Designing a minibinder against the mRNA interferase RelE/StbE

Target, RelE/StbE from Bacillales: MYEILLSKGAEKFVRKQDVPTKKRIKKALLDLAEDPHNNILDTKKLSTGDMRLRVGKFRVIYELDNENIIIHVLDIGSRGQVYK

Starting minibinder, 89 residues: MSPRARARRNLRAMGRLLRRLVRGDGSLTEEDRREFEAAGREFNIPEVARLMLRAYREAVRSGRASPESIARIRAIIREQSRRAMALFD

A model of the two together, with the target as the first chain:
């Protein structure tokens, strides 16, 4: 199972969200950590080499480190606010 | 400074903190957590932890370190992951 680490910016985003939003994003992240190649999750590789997970109107930008079994969440936000 | 030079400097600083934590009773005190938080303001703790895992994995392959070193570093990463996921509660 992958360990999830958050950037400082991602942590700040999470602290501002309401409980239903936190629960939706948490479930998606836990599903990603259990199987990051799960084809049920809406993931996409970006031109930067980073990955994007879509959770409703939110996007999670992350780095998948298969060698160390780590998912490093770089940014979370709405579609227009997430740096690509 | 190059990203690799910065990463090496960060790795040395984090290595000192990790060695102190490992030499203790193996648990994190409140002071240790405050030191990690302070270091996190200057260093990217997740990136340093990943660099340490890569370095120690190579050292284990070459016989310069024991596999227990990897386990100790992973325990620190797991605690950081647990704290991160607790933000969603």
């Amino acid at each position: 199972m992958y360990e999830i680490l958050l950037s400082k910016g991602a942590e700040k985003f999470v602290r501002k969200q309401d409980v239903p939003t936190k629960k939706r994003i948490k479930k998606a992240l836990l599903d990603l950590a259990e199987d990051p190649h799960n084809n049920i999750l809406d993931t996409k590789k970006l031109s930067t080499g980073d990955m994007r997970l879509r959770v409703g109107k939110f996007r999670v930008i992350y780095e998948l480190d298969n060698e160390n079994i780590i998912i490093h969440v770089l940014d979370i936000g709405s579609r227009g606010q997430v740096y690509k | 400074m190059s990203p690799r030079a910065r990463a090496r400097r960060n790795l040395r600083a984090m290595g000192r903190l990790l060695r102190r934590l490992v030499r203790g009773d193996g648990s994190l005190t409140e002071e240790d957590r405050r030191e990690f938080e302070a270091a996190g303001r200057e260093f990217n703790i997740p990136e340093v932890a990943r660099l340490m895992l890569r370095a120690y994995r190579e050292a284990v392959r070459s016989g310069r370190a024991s596999p227990e070193s990897i386990a100790r570093i992973r325990a620190i990463i797991r605690e950081q992951s647990r704290r991160a996921m607790a933000l969603f509660d």

At the outset, binder helix 4 lies along target Glu3 to Leu6 and sets Phe88 in a largely hydrophobic pocket, while helix 3 faces the target's acidic Glu63, Glu67 and Asp65. All structures and outcomes here come from computation, not measurement. Mutations are always in the binder, and each mutant is ranked against the template, the best design so far.

1. Problem: What do p.Arg61Met in helix 3 and p.Ser81Val in helix 4 do? Solution: Predicted binding is greatly reduced. Binder Arg61 has no lasting contact, whereas Ser81 hydrogen-bonds to target Glu3 and the Ile4 backbone. Valine lacks serine's hydroxyl, which may matter, but the mutant cannot be placed reliably and neither mutation is tested alone.

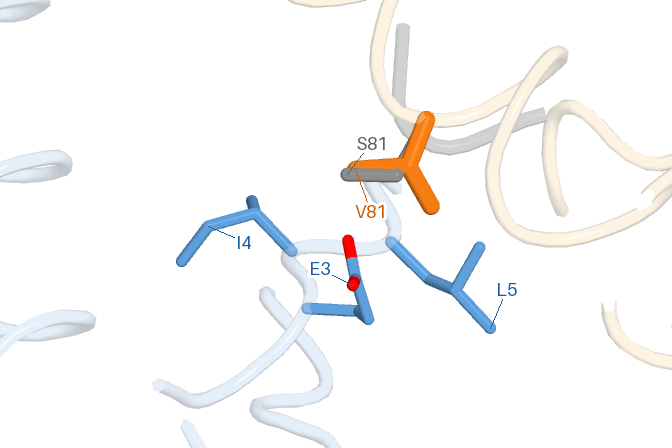
Binder p.Ser81Val beside target Glu3, Ile4 and Leu5, with the old side chain gray, the new one orange and the target blue. Each close-up shows one of several predicted models, with close polar atoms joined by dashes; the description keeps to bonds found in a majority of the models.

2. Problem: How does p.Arg54Asn with p.Ser81His fare? Solution: Predicted binding is essentially unchanged, so the template stays. Helix 3 loses the salt bridge from Arg54 to target Glu67, and the pose shifts. Binder His81 rests against target Glu3 and Ile4 and keeps the backbone hydrogen bond, suggesting that a larger polar residue can serve here.

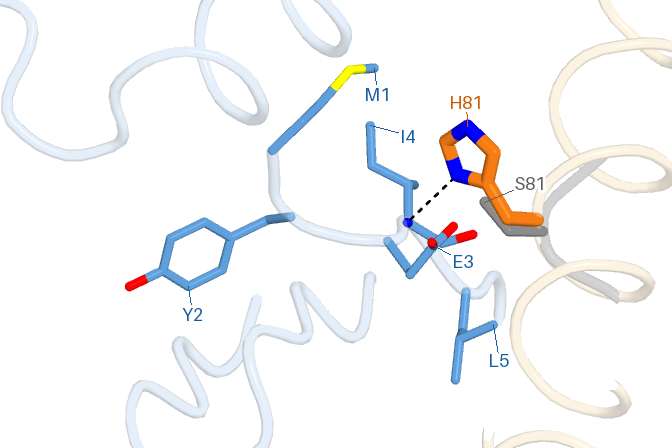
Binder p.Ser81His with target Met1 through Leu5.

3. Problem: What follows from p.Arg50Lys in helix 3 and p.Leu87Phe in helix 4? Solution: The mutant comes out level in the prediction and is not kept. Lysine retains the salt bridge to target Glu63 but loses the one to Asp65 and the hydrogen bond to His72. Phenylalanine touches target Glu11, where leucine also reaches Arg15.

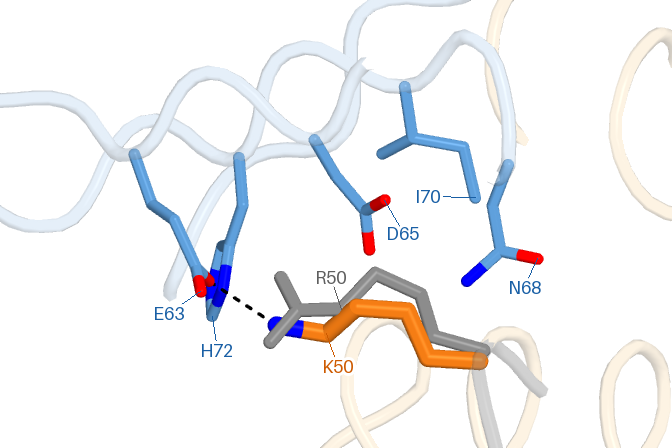
Binder p.Arg50Lys near target Glu63, Asp65 and His72.

4. Problem: What about p.Arg57Lys in helix 3 with p.Ile77Val in helix 4? Solution: Predicted affinity is about the same, and the template stands. Lysine gives up arginine's links to target Glu67 and Asn68, while the shorter valine keeps target Ile70 but leaves Glu3 and Leu5. The lost contacts appear dispensable.

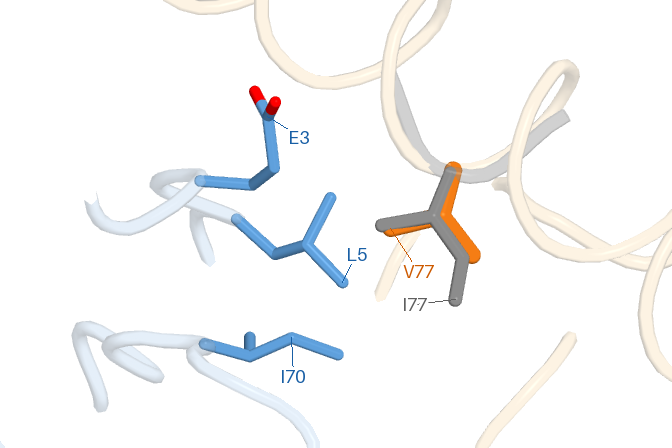
Binder p.Ile77Val with target Glu3, Leu5 and Ile70.

5. Problem: How do p.Ser81Leu and p.Phe88Gln, both in helix 4, affect the design? Solution: The modelled interface deteriorates sharply, and no dependable pose emerges. In the template, Phe88 nestles among target Leu6, Val14, Lys22, Ile25, Lys26 and Leu29. Polar glutamine probably suits that pocket poorly, and leucine cannot replace serine's hydrogen bonds; either could be responsible.

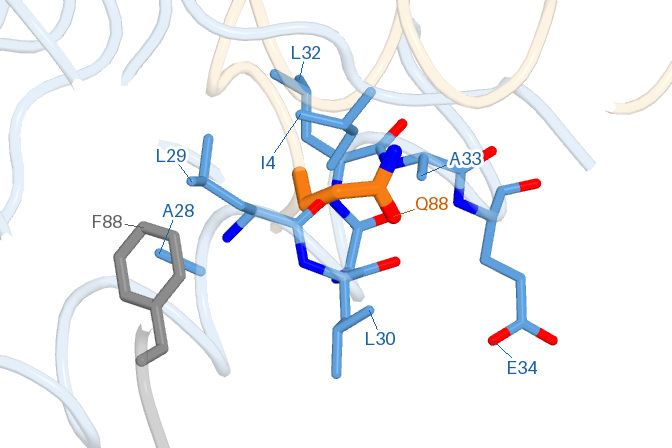
Binder p.Phe88Gln laid onto the template's pose, with target residues including Ile4, Leu29 and Leu30.

6. Problem: What happens with p.Met14Phe and p.Gly15Ser in helix 1? Solution: The modelled interface improves, and this mutant becomes the template. Neither old residue engages the target steadily. Now the phenylalanine lies against target His72, and the serine hydrogen-bonds to target Asp65 and His72. The binder shifts, bringing its Arg4 to target Ile61 and Asp75, while its Arg50 loses its salt bridges. The credit cannot be divided between the mutations.

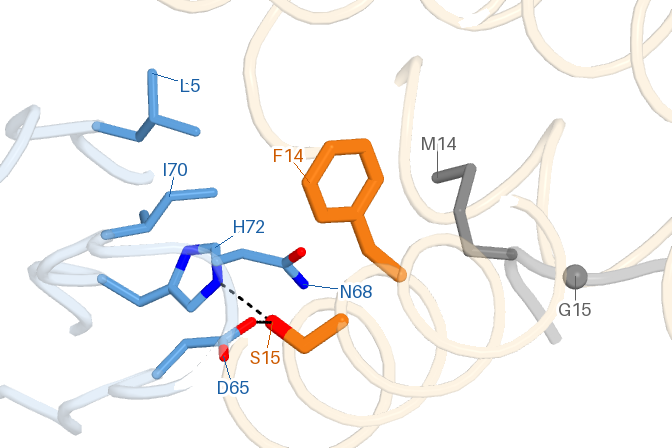
Binder p.Met14Phe and p.Gly15Ser near target Asp65 and His72, with the old binder laid onto the new pose.

7. Problem: What does p.Ile76Ser in helix 4 do? Solution: Predicted affinity is higher, and the mutation is carried forward. Neither side chain has a steady target partner. Binder Ile45 gains contact with target Leu5, but the contacts offer no direct explanation.

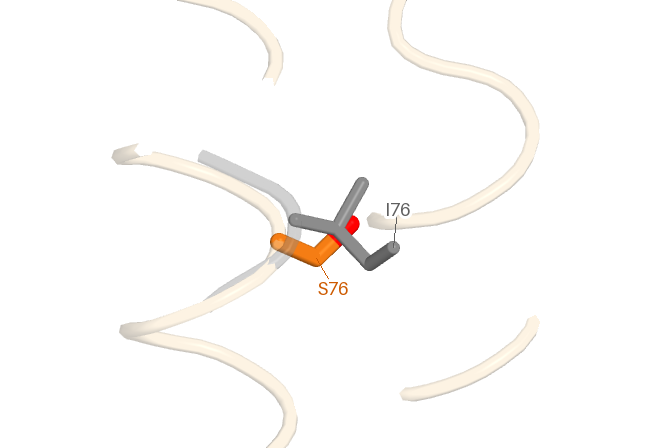
Binder p.Ile76Ser, with no target residue close enough to draw.

8. Problem: How does p.Leu18Ala in helix 1 compare? Solution: It comes out behind in the prediction. Leucine leans on target Asn68, which alanine only grazes. Binder Ser15 also loses its hydrogen bonds to target Asp65 and His72, so leucine's bulk may help seat this stretch of helix.

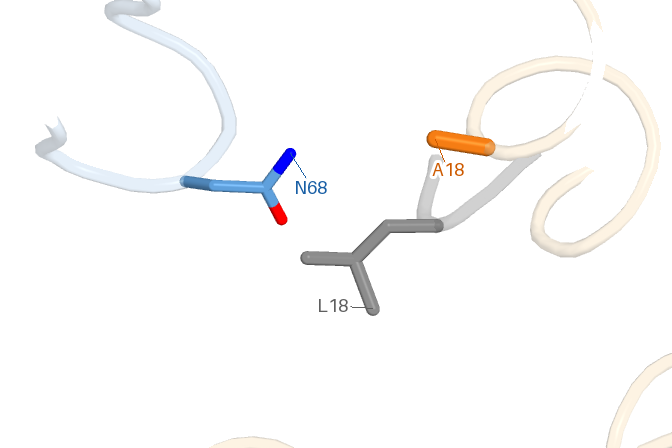
Binder p.Leu18Ala beside target Asn68.

9. Problem: And p.Leu11Ala, in the same helix? Solution: Predicted binding is greatly improved, making this the template. Leucine touches target Glu63, His72 and Leu74, and alanine keeps only His72. Binder Ala7 now reaches target Leu74 and binder Ser15 gains contacts with target Asp65 and Asn68, although binder Phe14 and Ser15 both leave target His72. A small side chain probably lets the helix settle better against the target's strands.

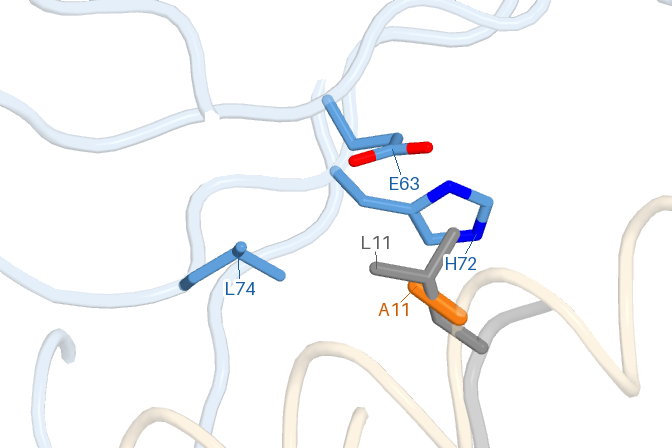
Binder p.Leu11Ala with target Glu63, His72 and Leu74.

10. Problem: What results from p.Glu42Ile and p.Phe43Tyr in helix 2? Solution: Predicted affinity is lower. Isoleucine loses glutamate's hydrogen bonds to the target Lys8 backbone. Tyrosine adds a hydrogen bond to target His72 but drops Ser7, and binder Ile45 leaves target Leu5. The losses seem to outweigh the gains, though neither mutation can be singled out.

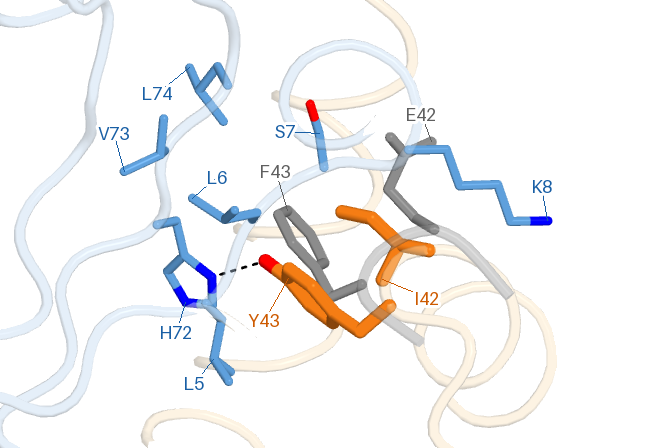
Binder p.Glu42Ile and p.Phe43Tyr near target Leu5 through Lys8 and His72.

11. Problem: What is the effect of p.Arg4Phe, early in helix 1? Solution: The mutant falls far behind in the prediction. Arginine lies along target Ile61 and forms a salt bridge with Asp75, whereas uncharged phenylalanine holds neither. The pose shifts and binder Ala7 and Arg8 lose contacts too, suggesting that arginine anchors this end of the helix.

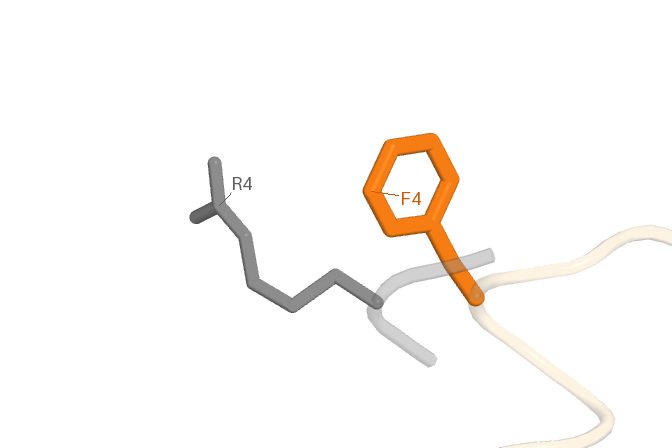
Binder p.Arg4Phe, with the old binder laid onto the new pose and no target residue near enough to draw.

12. Problem: How do p.Arg8Thr in helix 1 and p.Phe88Trp in helix 4 fare together? Solution: Predicted binding is much reduced. Tryptophan keeps phenylalanine's pocket contacts and adds target Ile76. Threonine loses arginine's salt bridge to target Asp50 and its contact with Leu74, and binder Arg4 disengages as the pose shifts. The contacts point toward position 8, but this pair cannot establish that.

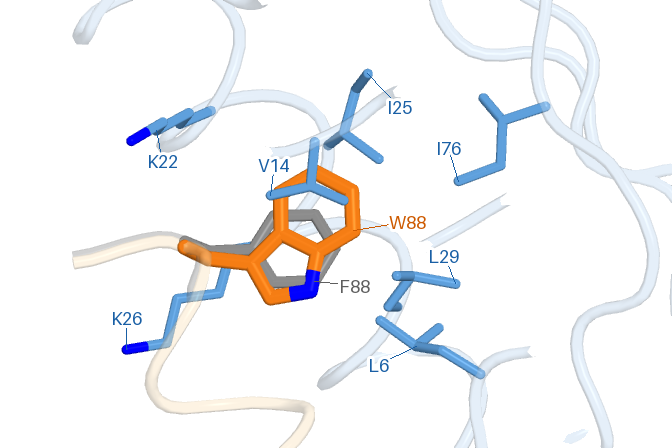
Binder p.Phe88Trp among target Leu6, Val14, Ile25, Leu29 and Ile76.

13. Problem: What does p.Arg23Asn, late in helix 1, do? Solution: The modelled interface holds about level, and the template stays. The salt bridge to target Glu67 disappears without replacement, so it probably contributes little.

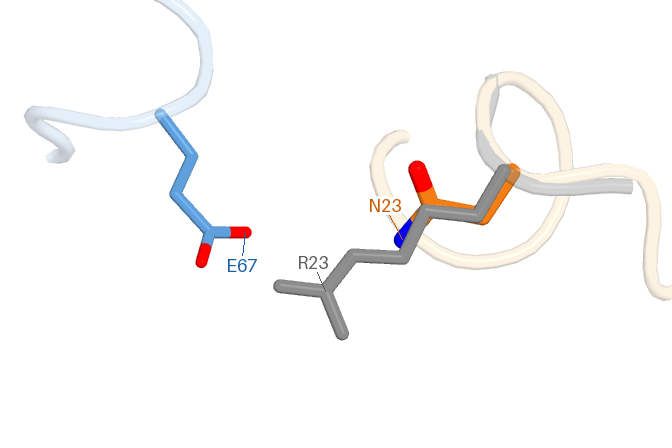
Binder p.Arg23Asn beside target Glu67.

14. Problem: What happens with p.Ala11His? Solution: Predicted affinity is far lower. Alanine fits against target His72, but histidine finds no stable partner. The binder moves, and its Arg4 and Ala7 lose their contacts, consistent with too little room for a ring at position 11.

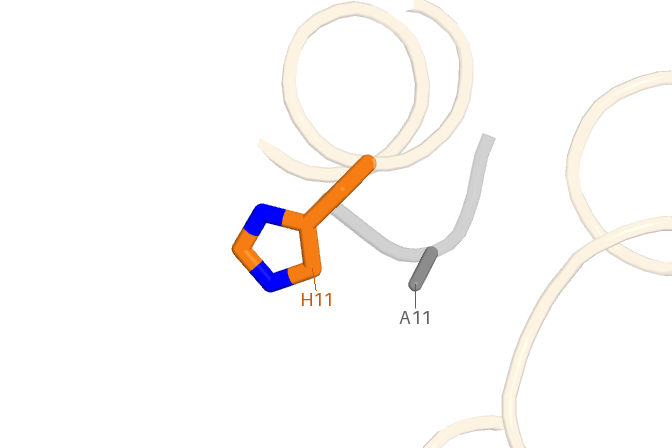
Binder p.Ala11His, with the old binder laid onto the new pose and no target residue within drawing range.

15. Problem: How does p.Arg74Asn in helix 4 compare? Solution: Predicted binding is about the same, and the mutation is not kept. Arginine only brushes target Asn68 and asparagine makes no lasting contact, so there seems little to lose.

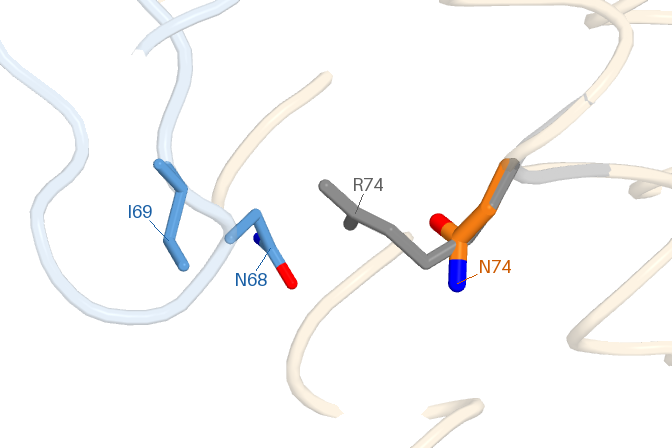
Binder p.Arg74Asn near target Asn68 and Ile69.

16. Problem: What follows from p.Ala11Leu with p.Arg19Lys in helix 1? Solution: The modelled interface deteriorates greatly. Lysine preserves arginine's salt bridge to target Asp65 and its contact with Glu67. Leucine regains target Leu74, but binder Ser15 loses contacts with target Asp65 and Asn68. Leucine is the likelier cause, since it reverses the single mutation of mutant 9.

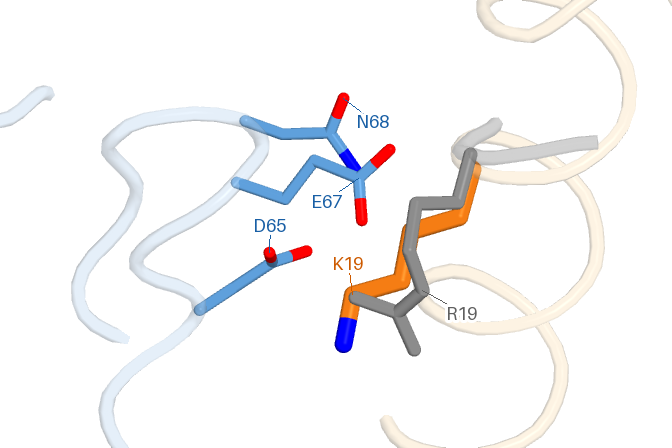
Binder p.Arg19Lys with target Asp65, Glu67 and Asn68.

17. Problem: What does p.Arg8Thr do alone? Solution: It comes out far behind in the prediction. Short, neutral threonine again loses target Asp50 and Leu74, the pose shifts, and binder Arg4 and Ala7 let go. This mutation could therefore account for mutant 12, leaving tryptophan's own effect unknown.

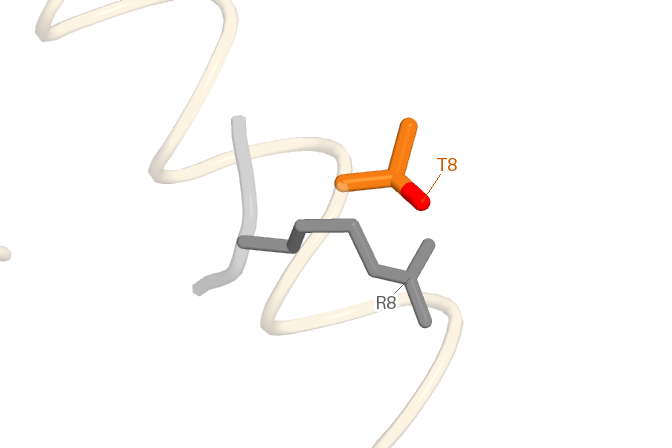
Binder p.Arg8Thr, with the old binder laid onto the new pose and no target residue close enough to show.

18. Problem: What is the effect of p.Arg19Tyr? Solution: Predicted affinity is roughly unchanged, and the template stands. Tyrosine still rests against target Glu67 but cannot form the salt bridge to Asp65, and binder Arg23 loses its bridge to target Glu67. These charge pairs appear optional.

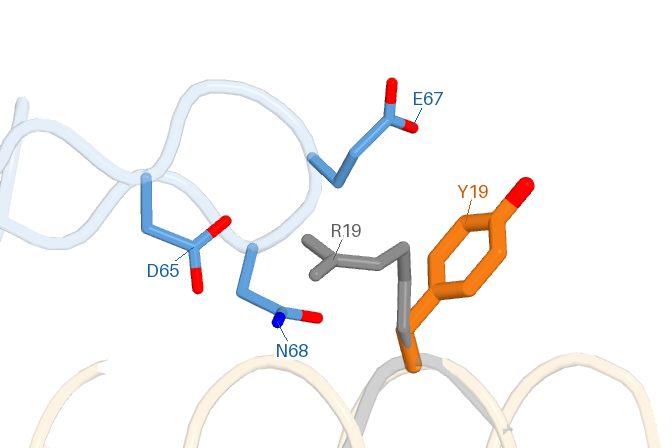
Binder p.Arg19Tyr with target Asp65, Glu67 and Asn68.

The best design in the series is mutant 9, which carries p.Leu11Ala, p.Met14Phe, p.Gly15Ser and p.Ile76Ser. It ranks far ahead of the start in the prediction, with a confidently modelled interface.

Final sequence: MSPRARARRNARAFSRLLRRLVRGDGSLTEEDRREFEAAGREFNIPEVARLMLRAYREAVRSGRASPESIARIRASIREQSRRAMALFD

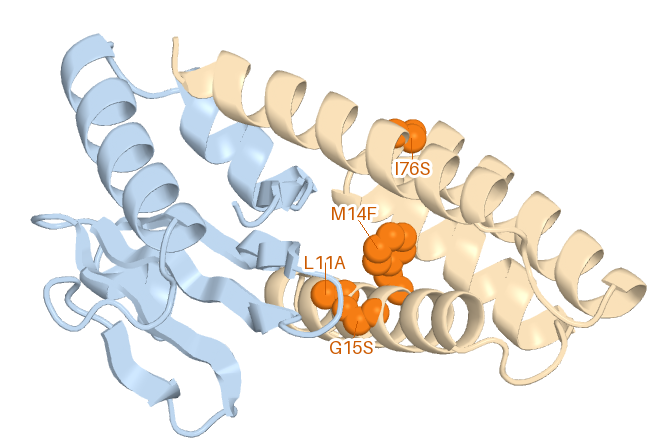
The whole final complex, with the target pale blue, the binder pale orange and side chains that differ from the start as orange spheres.

Against this target, the predictions favor a binder whose helix 1 sits close to the target's strands. They favor arginine at binder positions 4 and 8, pairing with target Asp75 and Asp50; small alanine at 11, against target His72; and leucine at 18, against target Asn68. Binder Phe14 and Ser15 are favored as a pair, and Ser76 helps for no evident reason.

In helix 4, the best models keep Phe88 in the hydrophobic pocket and a hydrogen-bonding residue at 81 beside the target Ile4 backbone. In helix 2, they keep Glu42 and Phe43 along target Leu5 to Lys8. These preferences are less certain because they rest on paired mutations.

The predictions disfavor bulk at binder position 11, loss of Arg4 or Arg8, and trimming Leu18, and possibly a hydrophobic residue at 81 or a polar one at 88. They are largely indifferent to the salt bridges from binder positions 19, 23, 50, 54 and 57, so a charge pair's predicted value depends on where it sits.